# Fitting a nanobody to ribonuclease HII

This site on ribonuclease HII poses a problem of mixed chemistry. Isoleucines on a strand lie near valine and methionine on a helix, with lysines and acidic residues around them. A binder has to cover that nonpolar surface without stranding a charge or hydrogen-bonding group. All the structures and binding effects here are computed, and would take experiments to confirm.

The target sequence: MIDLYEYENNLYAQNINYIGGVDEVGRGPLIGPVVASCVVLPKDFILEGLTDSKKLSEKKRDKFYSYIIENALAYGIGIIGPEIIDQVNIYQASKLAMLEAIKQVKEKLPLEHVLIDAMPLDLDIPSTSIIKGDSKSISIAAASVVAKVVRDKMMYDLDLKYPEYGFAKHKGYPTKLHLEKIKEYGLIDGYRKTYGPIKELMEETK

The starting nanobody, a 113-residue VHH: QVQLVESGGGLVQPGRSLRLSCAASGYTNSLFYMAWYRQAPGKQRELVASIASLDYIDYADSVKGRFTISRDNGKNTVYLQMNSLKPEDTAVYYCNVNAGPYWGQGTQVTVSS

Here is the predicted structure of the unmutated complex.
């Protein structure tokens, strides 16, 4: 079993106490924003069962979200919409979301180190990029939950606005259902126009 | 403890304006996502407007061009400027922040001749 505190404990042993975990969600969906979070946990933080947000039930993610935001020393959220995604690409948009989340945390406390899921960032503070970091770092796992809950809420709001597309179910990902509904009902505001399926559809319908 | 207080509602004639306010207290972190919802009798709550980091703003189709969402980060307050009000805008208006589970009592907006 992987020790989810190993990275954090190594930093604590070096007297580095303000550690931000960073993750994002929403690179794959055809619609809506990419969302990133930065979460700074207290040294004695415990939340049994916290892991990769995609492996948690929605009910458990919501409970963990509430616990994390109530007990974190600080957290930040960056939300980058489809217009910017189309302008710079999804990789750069994800970086911008992460930087915004980190900026919000830096406004609240003296952030000393950042643990980032996979993506390298050019920061003025030390950072460590961890492949599959949301399953290896408790801080990144917490960030994963926070970002996922926030983005899912936005997709539920979109589902209420446009119930015929199934956003509550597929969260904007290119499932068979989603693609069928786009063909049946057309494009709405928020689709990422540079993504292959959307771009091809726009070219076909002119 | 987290509290949300909506204000600024009232009875107005069609074509007039109102400005709603939502004061958020008890938050120790930045307000990164703020939204206004409304619920008319017999209808589901719907998103009216949202504002997020880097000025990512969304509006319901029915209010686009008439309503403006804005925020004052120094006061932890979100606003909804509602211009050219229509009878269809009649509802209780609620705010929500940071996608949290907390809701205020709402503020009634009634647009009637």
């Amino acid at each position: 079993m992987i020790d989810l505190y190993e990275y954090e404990n190594n930093l604590y042993a070096q007297n580095i106490n303000y550690i931000g975990g960073v993750d994002e969600v929403g690179r794959g969906p055809l619609i809506g924003p990419v969302v990133a979070s930065c979460v700074v946990l207290p040294k004695d933080f415990i939340l049994e069962g916290l892991t990769d947000s995609k492996k948690l039930s929605e009910k458990k993610r919501d409970k963990f979200y509430s616990y994390i935001i109530e007990n974190a020393l600080a957290y930040g959220i960056g939300i980058i919409g489809p217009e910017i995604i189309d302008q710079v690409n999804i990789y750069q948009a994800s970086k911008l979301a992460m930087l915004e989340a980190i900026k919000q945390v830096k406004e609240k406390l003296p952030l000393e180190h950042v643990l980032i899921d996979a993506m390298p960032l050019d920061l003025d503070i030390p950072s460590t990029s961890i492949i599959k970091g949301d399953s290896k770092s408790i801080s990144i796992a917490a960030a994963s939950v926070v970002a996922k809950v926030v983005r899912d809420k936005m997709m539920y709001d979109l589902d209420l606005k446009y119930p015929e597309y199934g956003f509550a179910k597929h969260k904007g990902y290119p499932t068979k259902l989603h693609l069928e509904k786009i063909k049946e009902y057309g494009l709405i505001d928020g689709y990422r126009k540079t993504y292959g399926p959307i771009k091809e559809l726009m070219e076909e319908t002119k | 403890q987290v509290q949300l207080v909506e204000s600024g509602g009232g009875l107005v004639q069609p074509g007039r304006s109102l400005r709603l306010s939502c004061a958020a207290s008890g938050y120790t972190n930045s307000l990164f996502y703020m939204a206004w919802y409304r619920q008319a009798p017999g209808k589901q709550r719907e998103l009216v407007a949202s504002i997020a980091s880097l000025d990512y703003i969304d509006y319901a189709d029915s209010v686009k061009g008439r309503f403006t969402i804005s925020r004052d980060n120094g006061k932890n307050t979100v606003y909804l400027q509602m211009n050219s009000l229509k009878p269809e805008d009649t509802a209780v208006y609620y705010c929500n922040v940071n996608a949290g589970p907390y809701w205020g009592q709402g503020t009634q907006v009634t647009v009637s001749s």

Numbering runs sequentially along each chain, with no antibody scheme. Every swap is in the binder, and each mutant is made from and compared with the incumbent, the best design so far.

## Y56Q

Tyr56, in CDR2, lies against the target's Pro33, Ile79, Gly81, Pro82 and Met154. If Y56Q is introduced, the predicted verdict for binding is severe impairment. The mutant cannot be placed reliably on the target. A flexible amide is presumably a poor substitute for a broad ring on this largely nonpolar patch.

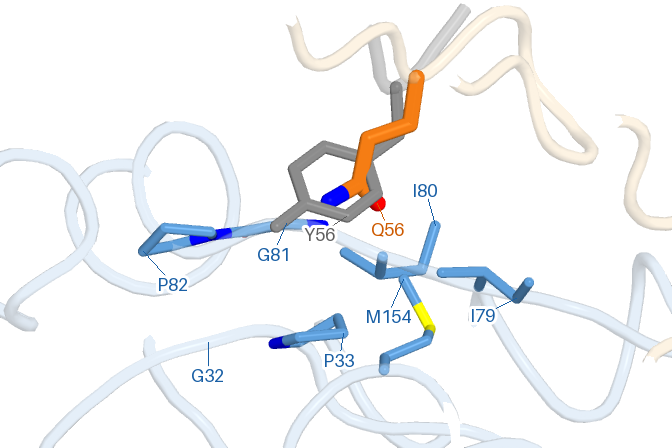
Y56Q near target Pro33, Ile79, Pro82 and Met154, with the old side chain gray, the new one orange and target residues blue. These views use one predicted model apiece and draw its polar contacts as dashes; the discussion ignores those that don't recur across predictions.

## Y56V

Valine offers the same patch a small, branched hydrocarbon in place of Tyr56. For this mutant, we'd expect binding far weaker than the incumbent's. Again no dependable pose emerges. Being hydrophobic is evidently not enough, perhaps because valine lacks the ring's reach and flat face.

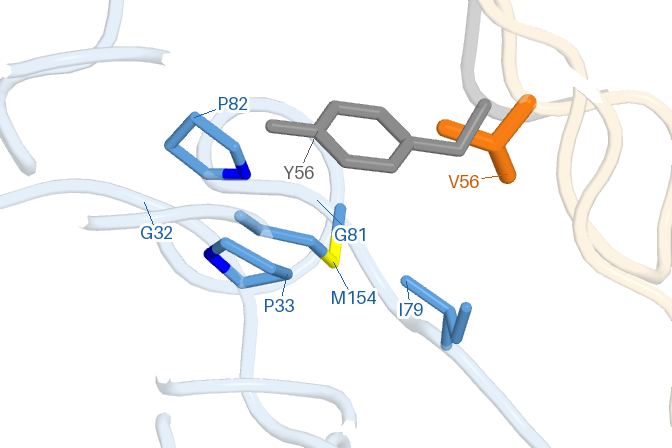
Y56V laid onto the earlier design's pose, near target Pro33, Ile79, Pro82 and Met154.

## Y33D

Tyr33, in CDR1, rests on the target's Ile79 and Met154. If Y33D were made, predicted binding would be badly compromised. The complex has no convincing geometry. A carboxylate is costly to shield from water, and here it would also sit near the target's Asp157, so both desolvation and repulsion are plausible.

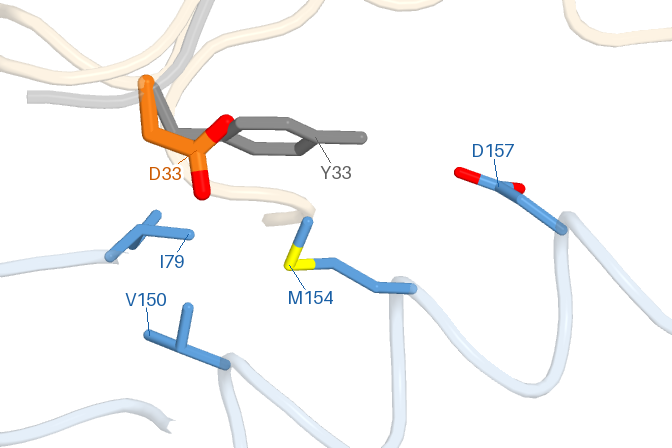
Y33D laid onto the earlier design's pose, near target Ile79, Val150, Met154 and Asp157.

## Y59N

Tyr59, in CDR2, hydrogen-bonds to the target's Lys161 through its backbone. With Y59N, the computed verdict is essentially no change, and the incumbent stays. Asn59 keeps the bond, which needs no particular side chain, although the binder's Tyr56 slips off target Ile79. The ring at 59 seems dispensable.

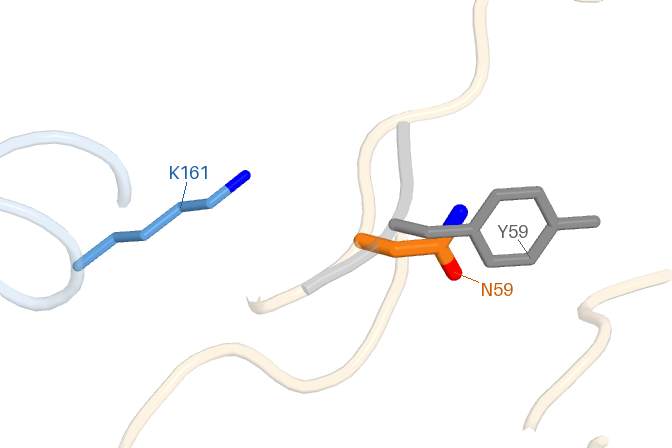
Y59N beside target Lys161.

## Y56N

Asparagine puts a short amide where Tyr56 spans the target's prolines, Ile79 and Met154. We'd expect this mutant to bind much more weakly than the incumbent. Its placement is uncertain, and it probably combines valine's short reach with glutamine's polarity.

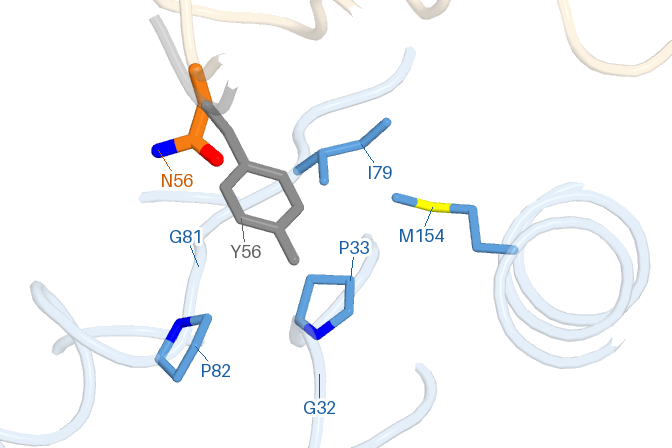
Y56N laid onto the earlier design's pose, near target Pro33, Ile79, Pro82 and Met154.

## N29T

Asn29, in CDR1, leans on the target's Tyr75 and hydrogen-bonds to its backbone. Were N29T made, modelled binding would suffer heavily. No trustworthy pose is found. Threonine can hydrogen-bond too, but a backbone partner demands exact geometry, and its hydroxyl may not reach where the amide does.

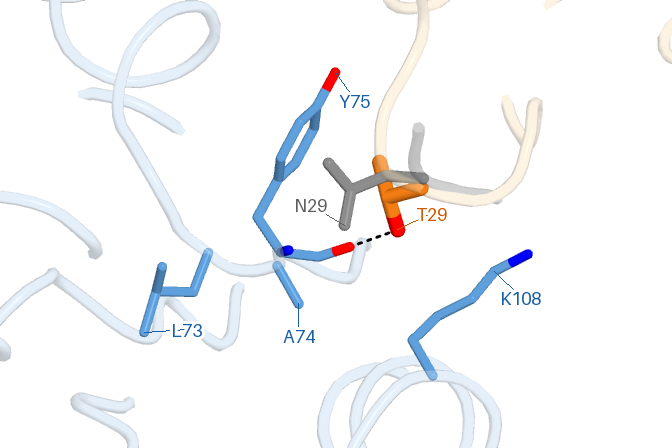
N29T near target Leu73, Ala74, Tyr75 and Lys108.

## Y102F

The CDR3 residue Tyr102 hydrogen-bonds to the target's Glu70. If Y102F removes its hydroxyl, the predicted verdict is little change, so the swap is not kept. Phe102 only grazes the glutamate. The lost bond is apparently worth little, as often happens when water can satisfy both partners.

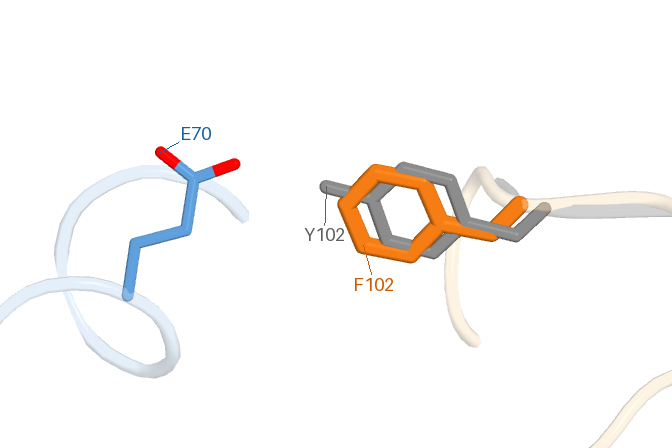
Y102F beside target Glu70.

## Y33M

Methionine replaces the Tyr33 ring that covers the target's Ile79 and Met154. For this mutant, we'd expect binding on par with the incumbent's, and tyrosine stays. Met33 still touches Ile79 but not Met154, and the binder's framework Tyr37 loses its hydrogen bond to target Lys153. Set beside Y33D, this suggests that the position needs nonpolar bulk more than an aromatic ring.

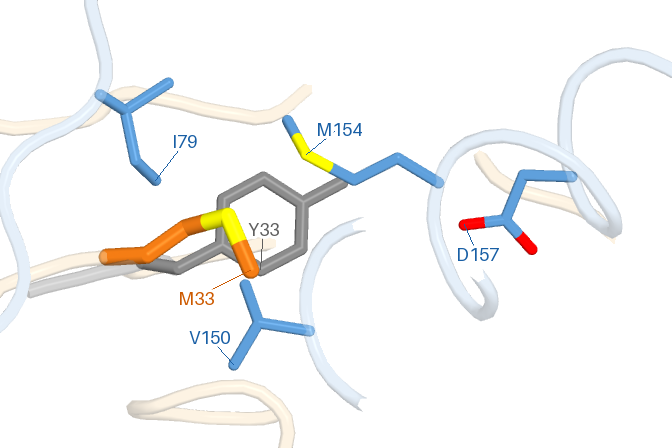
Y33M near target Ile79, Val150, Met154 and Asp157.

## S30R

Ser30, in CDR1, touches Gln104 on a target helix. If S30R were made, predicted binding would be improved, and this mutant becomes the incumbent. Arg30 keeps the Gln104 contact and forms salt bridges with the target's Glu100 and Glu107, while the binder's Tyr56 loses touch with Ile79. The likely benefit is a long, positive side chain reaching acidic groups that serine cannot.

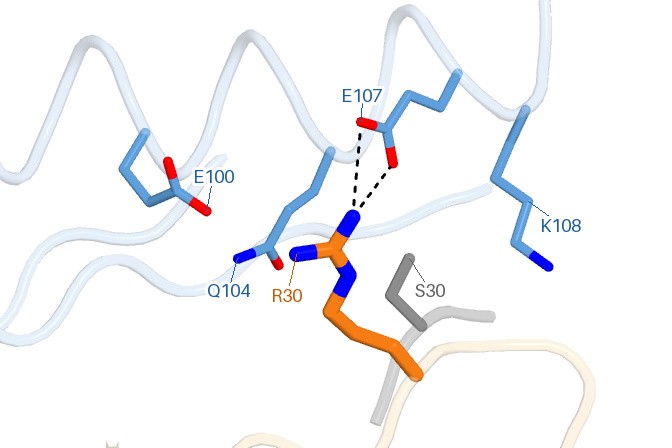
S30R near target Glu100, Gln104, Glu107 and Lys108.

## Y56R

In the new incumbent, Tyr56 contacts the target's Pro33, Gly81, Pro82 and Met154. If Y56R is introduced, the computed verdict is a large impairment, with no well-defined binding mode. Arginine has length and a planar end, but it is flexible and charged. Taken together, the swaps here suggest that the patch wants a large, rigid, mostly nonpolar face.

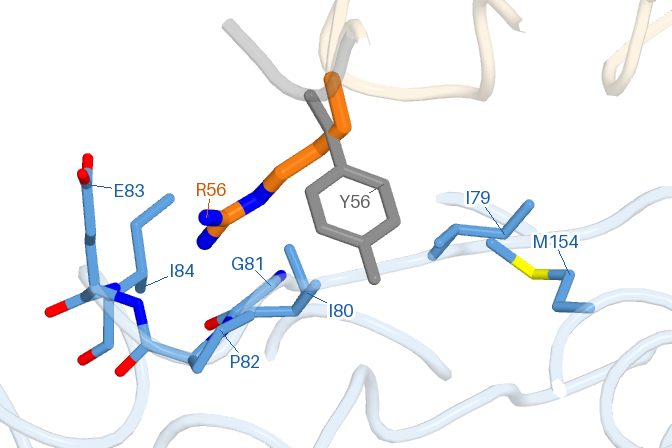
Y56R laid onto the earlier design's pose, near target Ile79, Gly81, Pro82, Glu83 and Met154.

## L54N

Leu54, in CDR2, starts out against the target's Ile80 but has no consistent partner in the incumbent. For L54N, we'd expect stronger binding, and the swap is carried forward with S30R. Asn54 nestles against target Ile79 and hydrogen-bonds to its backbone. Elsewhere, the binder's Arg30 loses its bridge to Glu100, and Tyr56 comes away from Pro33 and Gly81. Trading an idle hydrophobe for an amide that can pair with a strand backbone may outweigh those losses.

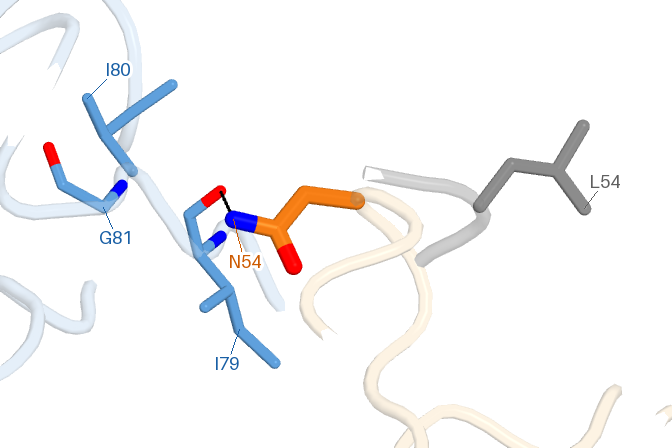
L54N near target Ile79, Ile80 and Gly81, with the old binder laid onto the new pose.

## N29F

Asn29 now hydrogen-bonds to the target's Lys108, besides holding Tyr75 by its backbone and by packing. If N29F were made, predicted binding would be seriously compromised. The model cannot settle on a pose. Phenylalanine might in principle stack on Tyr75, but it is bulky and its side chain makes no hydrogen bonds. As with threonine, losing the well-placed amide is the likely trouble.

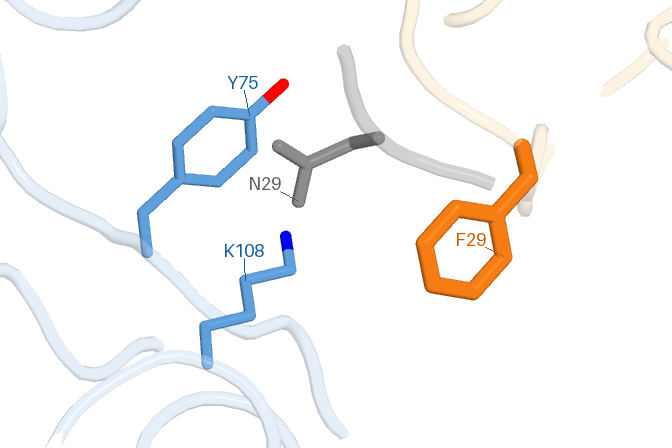
N29F laid onto the earlier design's pose, near target Tyr75 and Lys108.

## Y59G

Glycine strips the side chain from Tyr59, whose backbone bonds to the target's Lys161. With Y59G, the predicted verdict is major impairment. Yet the bond survives, so the contacts do not explain the result. Since asparagine is tolerated, my guess is that glycine makes this stretch of the binder too flexible.

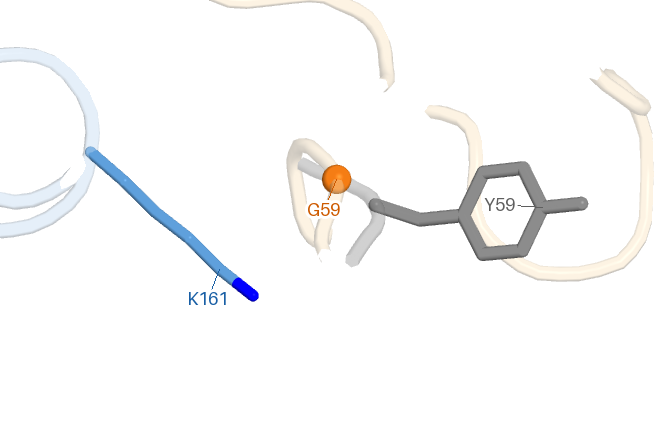
Y59G beside target Lys161.

## A99M

Ala99, in CDR3, sits against the target's Tyr65 and Lys153. For A99M, we'd expect binding far weaker than the incumbent's.

Met99 leaves Tyr65 and touches Val150, Lys153 and Met154. The binder's Phe32 gains contact with Tyr75, and Tyr56 with Pro33 and Ile79. However, Asn29 loses its hydrogen bond to Lys108, and Tyr33 loses both its packing on Lys153 and its hydrogen bond to Asp157. The larger side chain may be wedging its neighbours out of place, at a cost the added packing cannot repay.

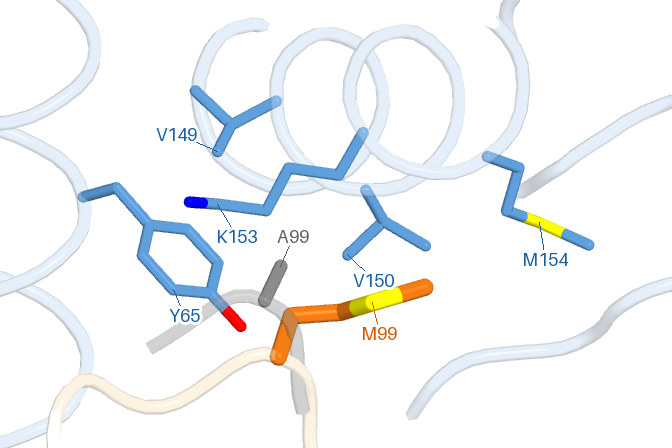
A99M near target Tyr65, Val149, Val150, Lys153 and Met154.

## D58I

Asp58, in CDR2, lies against the target's Lys161 and forms a salt bridge with it. If D58I were made, predicted binding would be improved, and this mutant takes over as incumbent.

Ile58 merely brushes target Leu158 and Lys161. The lysine now pairs with the binder's framework Asp61, and Tyr56 gains contacts with Pro33 and Pro82. The benefit therefore looks indirect: the lysine still has a partner, and the neighbouring ring may seat better without a carboxylate nearby.

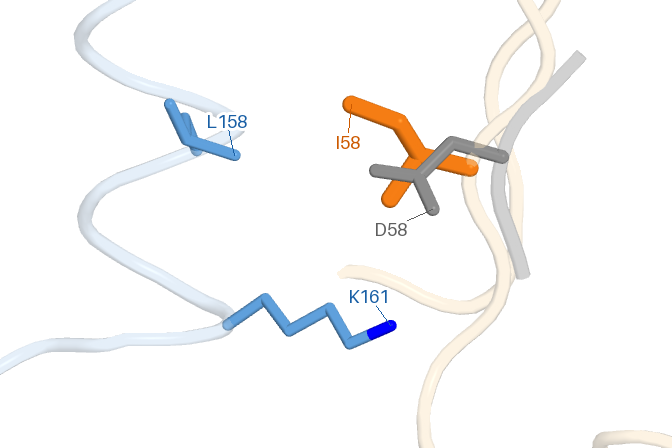
D58I near target Leu158 and Lys161.

## The design with S30R/L54N/D58I

The best design overall carries S30R/L54N/D58I. It is predicted to bind far better than the starting nanobody, and its interface is modelled with confidence.

Its sequence: QVQLVESGGGLVQPGRSLRLSCAASGYTNRLFYMAWYRQAPGKQRELVASIASNDYIIYADSVKGRFTISRDNGKNTVYLQMNSLKPEDTAVYYCNVNAGPYWGQGTQVTVSS

Some contacts seen along the way do not persist. Arg30 still rests on the target's Gln104 and Asn54 on Ile79, but the arginine's salt bridges and the asparagine's hydrogen bond are no longer evident, so those explanations remain tentative.

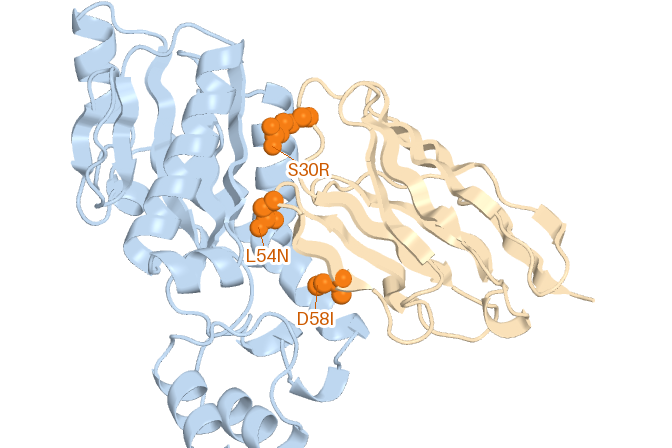
The final complex, with the target pale blue, the binder pale orange and side chains that differ from the start as orange spheres.

## What this target wants

The predictions favor keeping the binder's Tyr56 over the target's Pro33 and Pro82, and Asn29 against the Tyr75 backbone and Lys108. Every substitute tried at either position is heavily penalized. They also favor nonpolar bulk at binder position 33, where tyrosine and methionine both serve, and a small residue at 99.

Around these, the preferred choices are arginine at 30, facing the target's Gln104 and nearby glutamates, asparagine at 54 beside Ile79, and isoleucine at 58, with the binder's Asp61 pairing with Lys161. The binder's Phe32 covers Tyr75, Ile77 and Val150, while framework Tyr37 and Leu47 meet the helix around Asp157, though none of these is tested by a swap. There is some latitude at binder positions 59 and 102.

The models argue against a small, amide-bearing or charged side chain at 56, losing the amide at 29, an acid at 33, glycine at 59 and extra bulk at 99.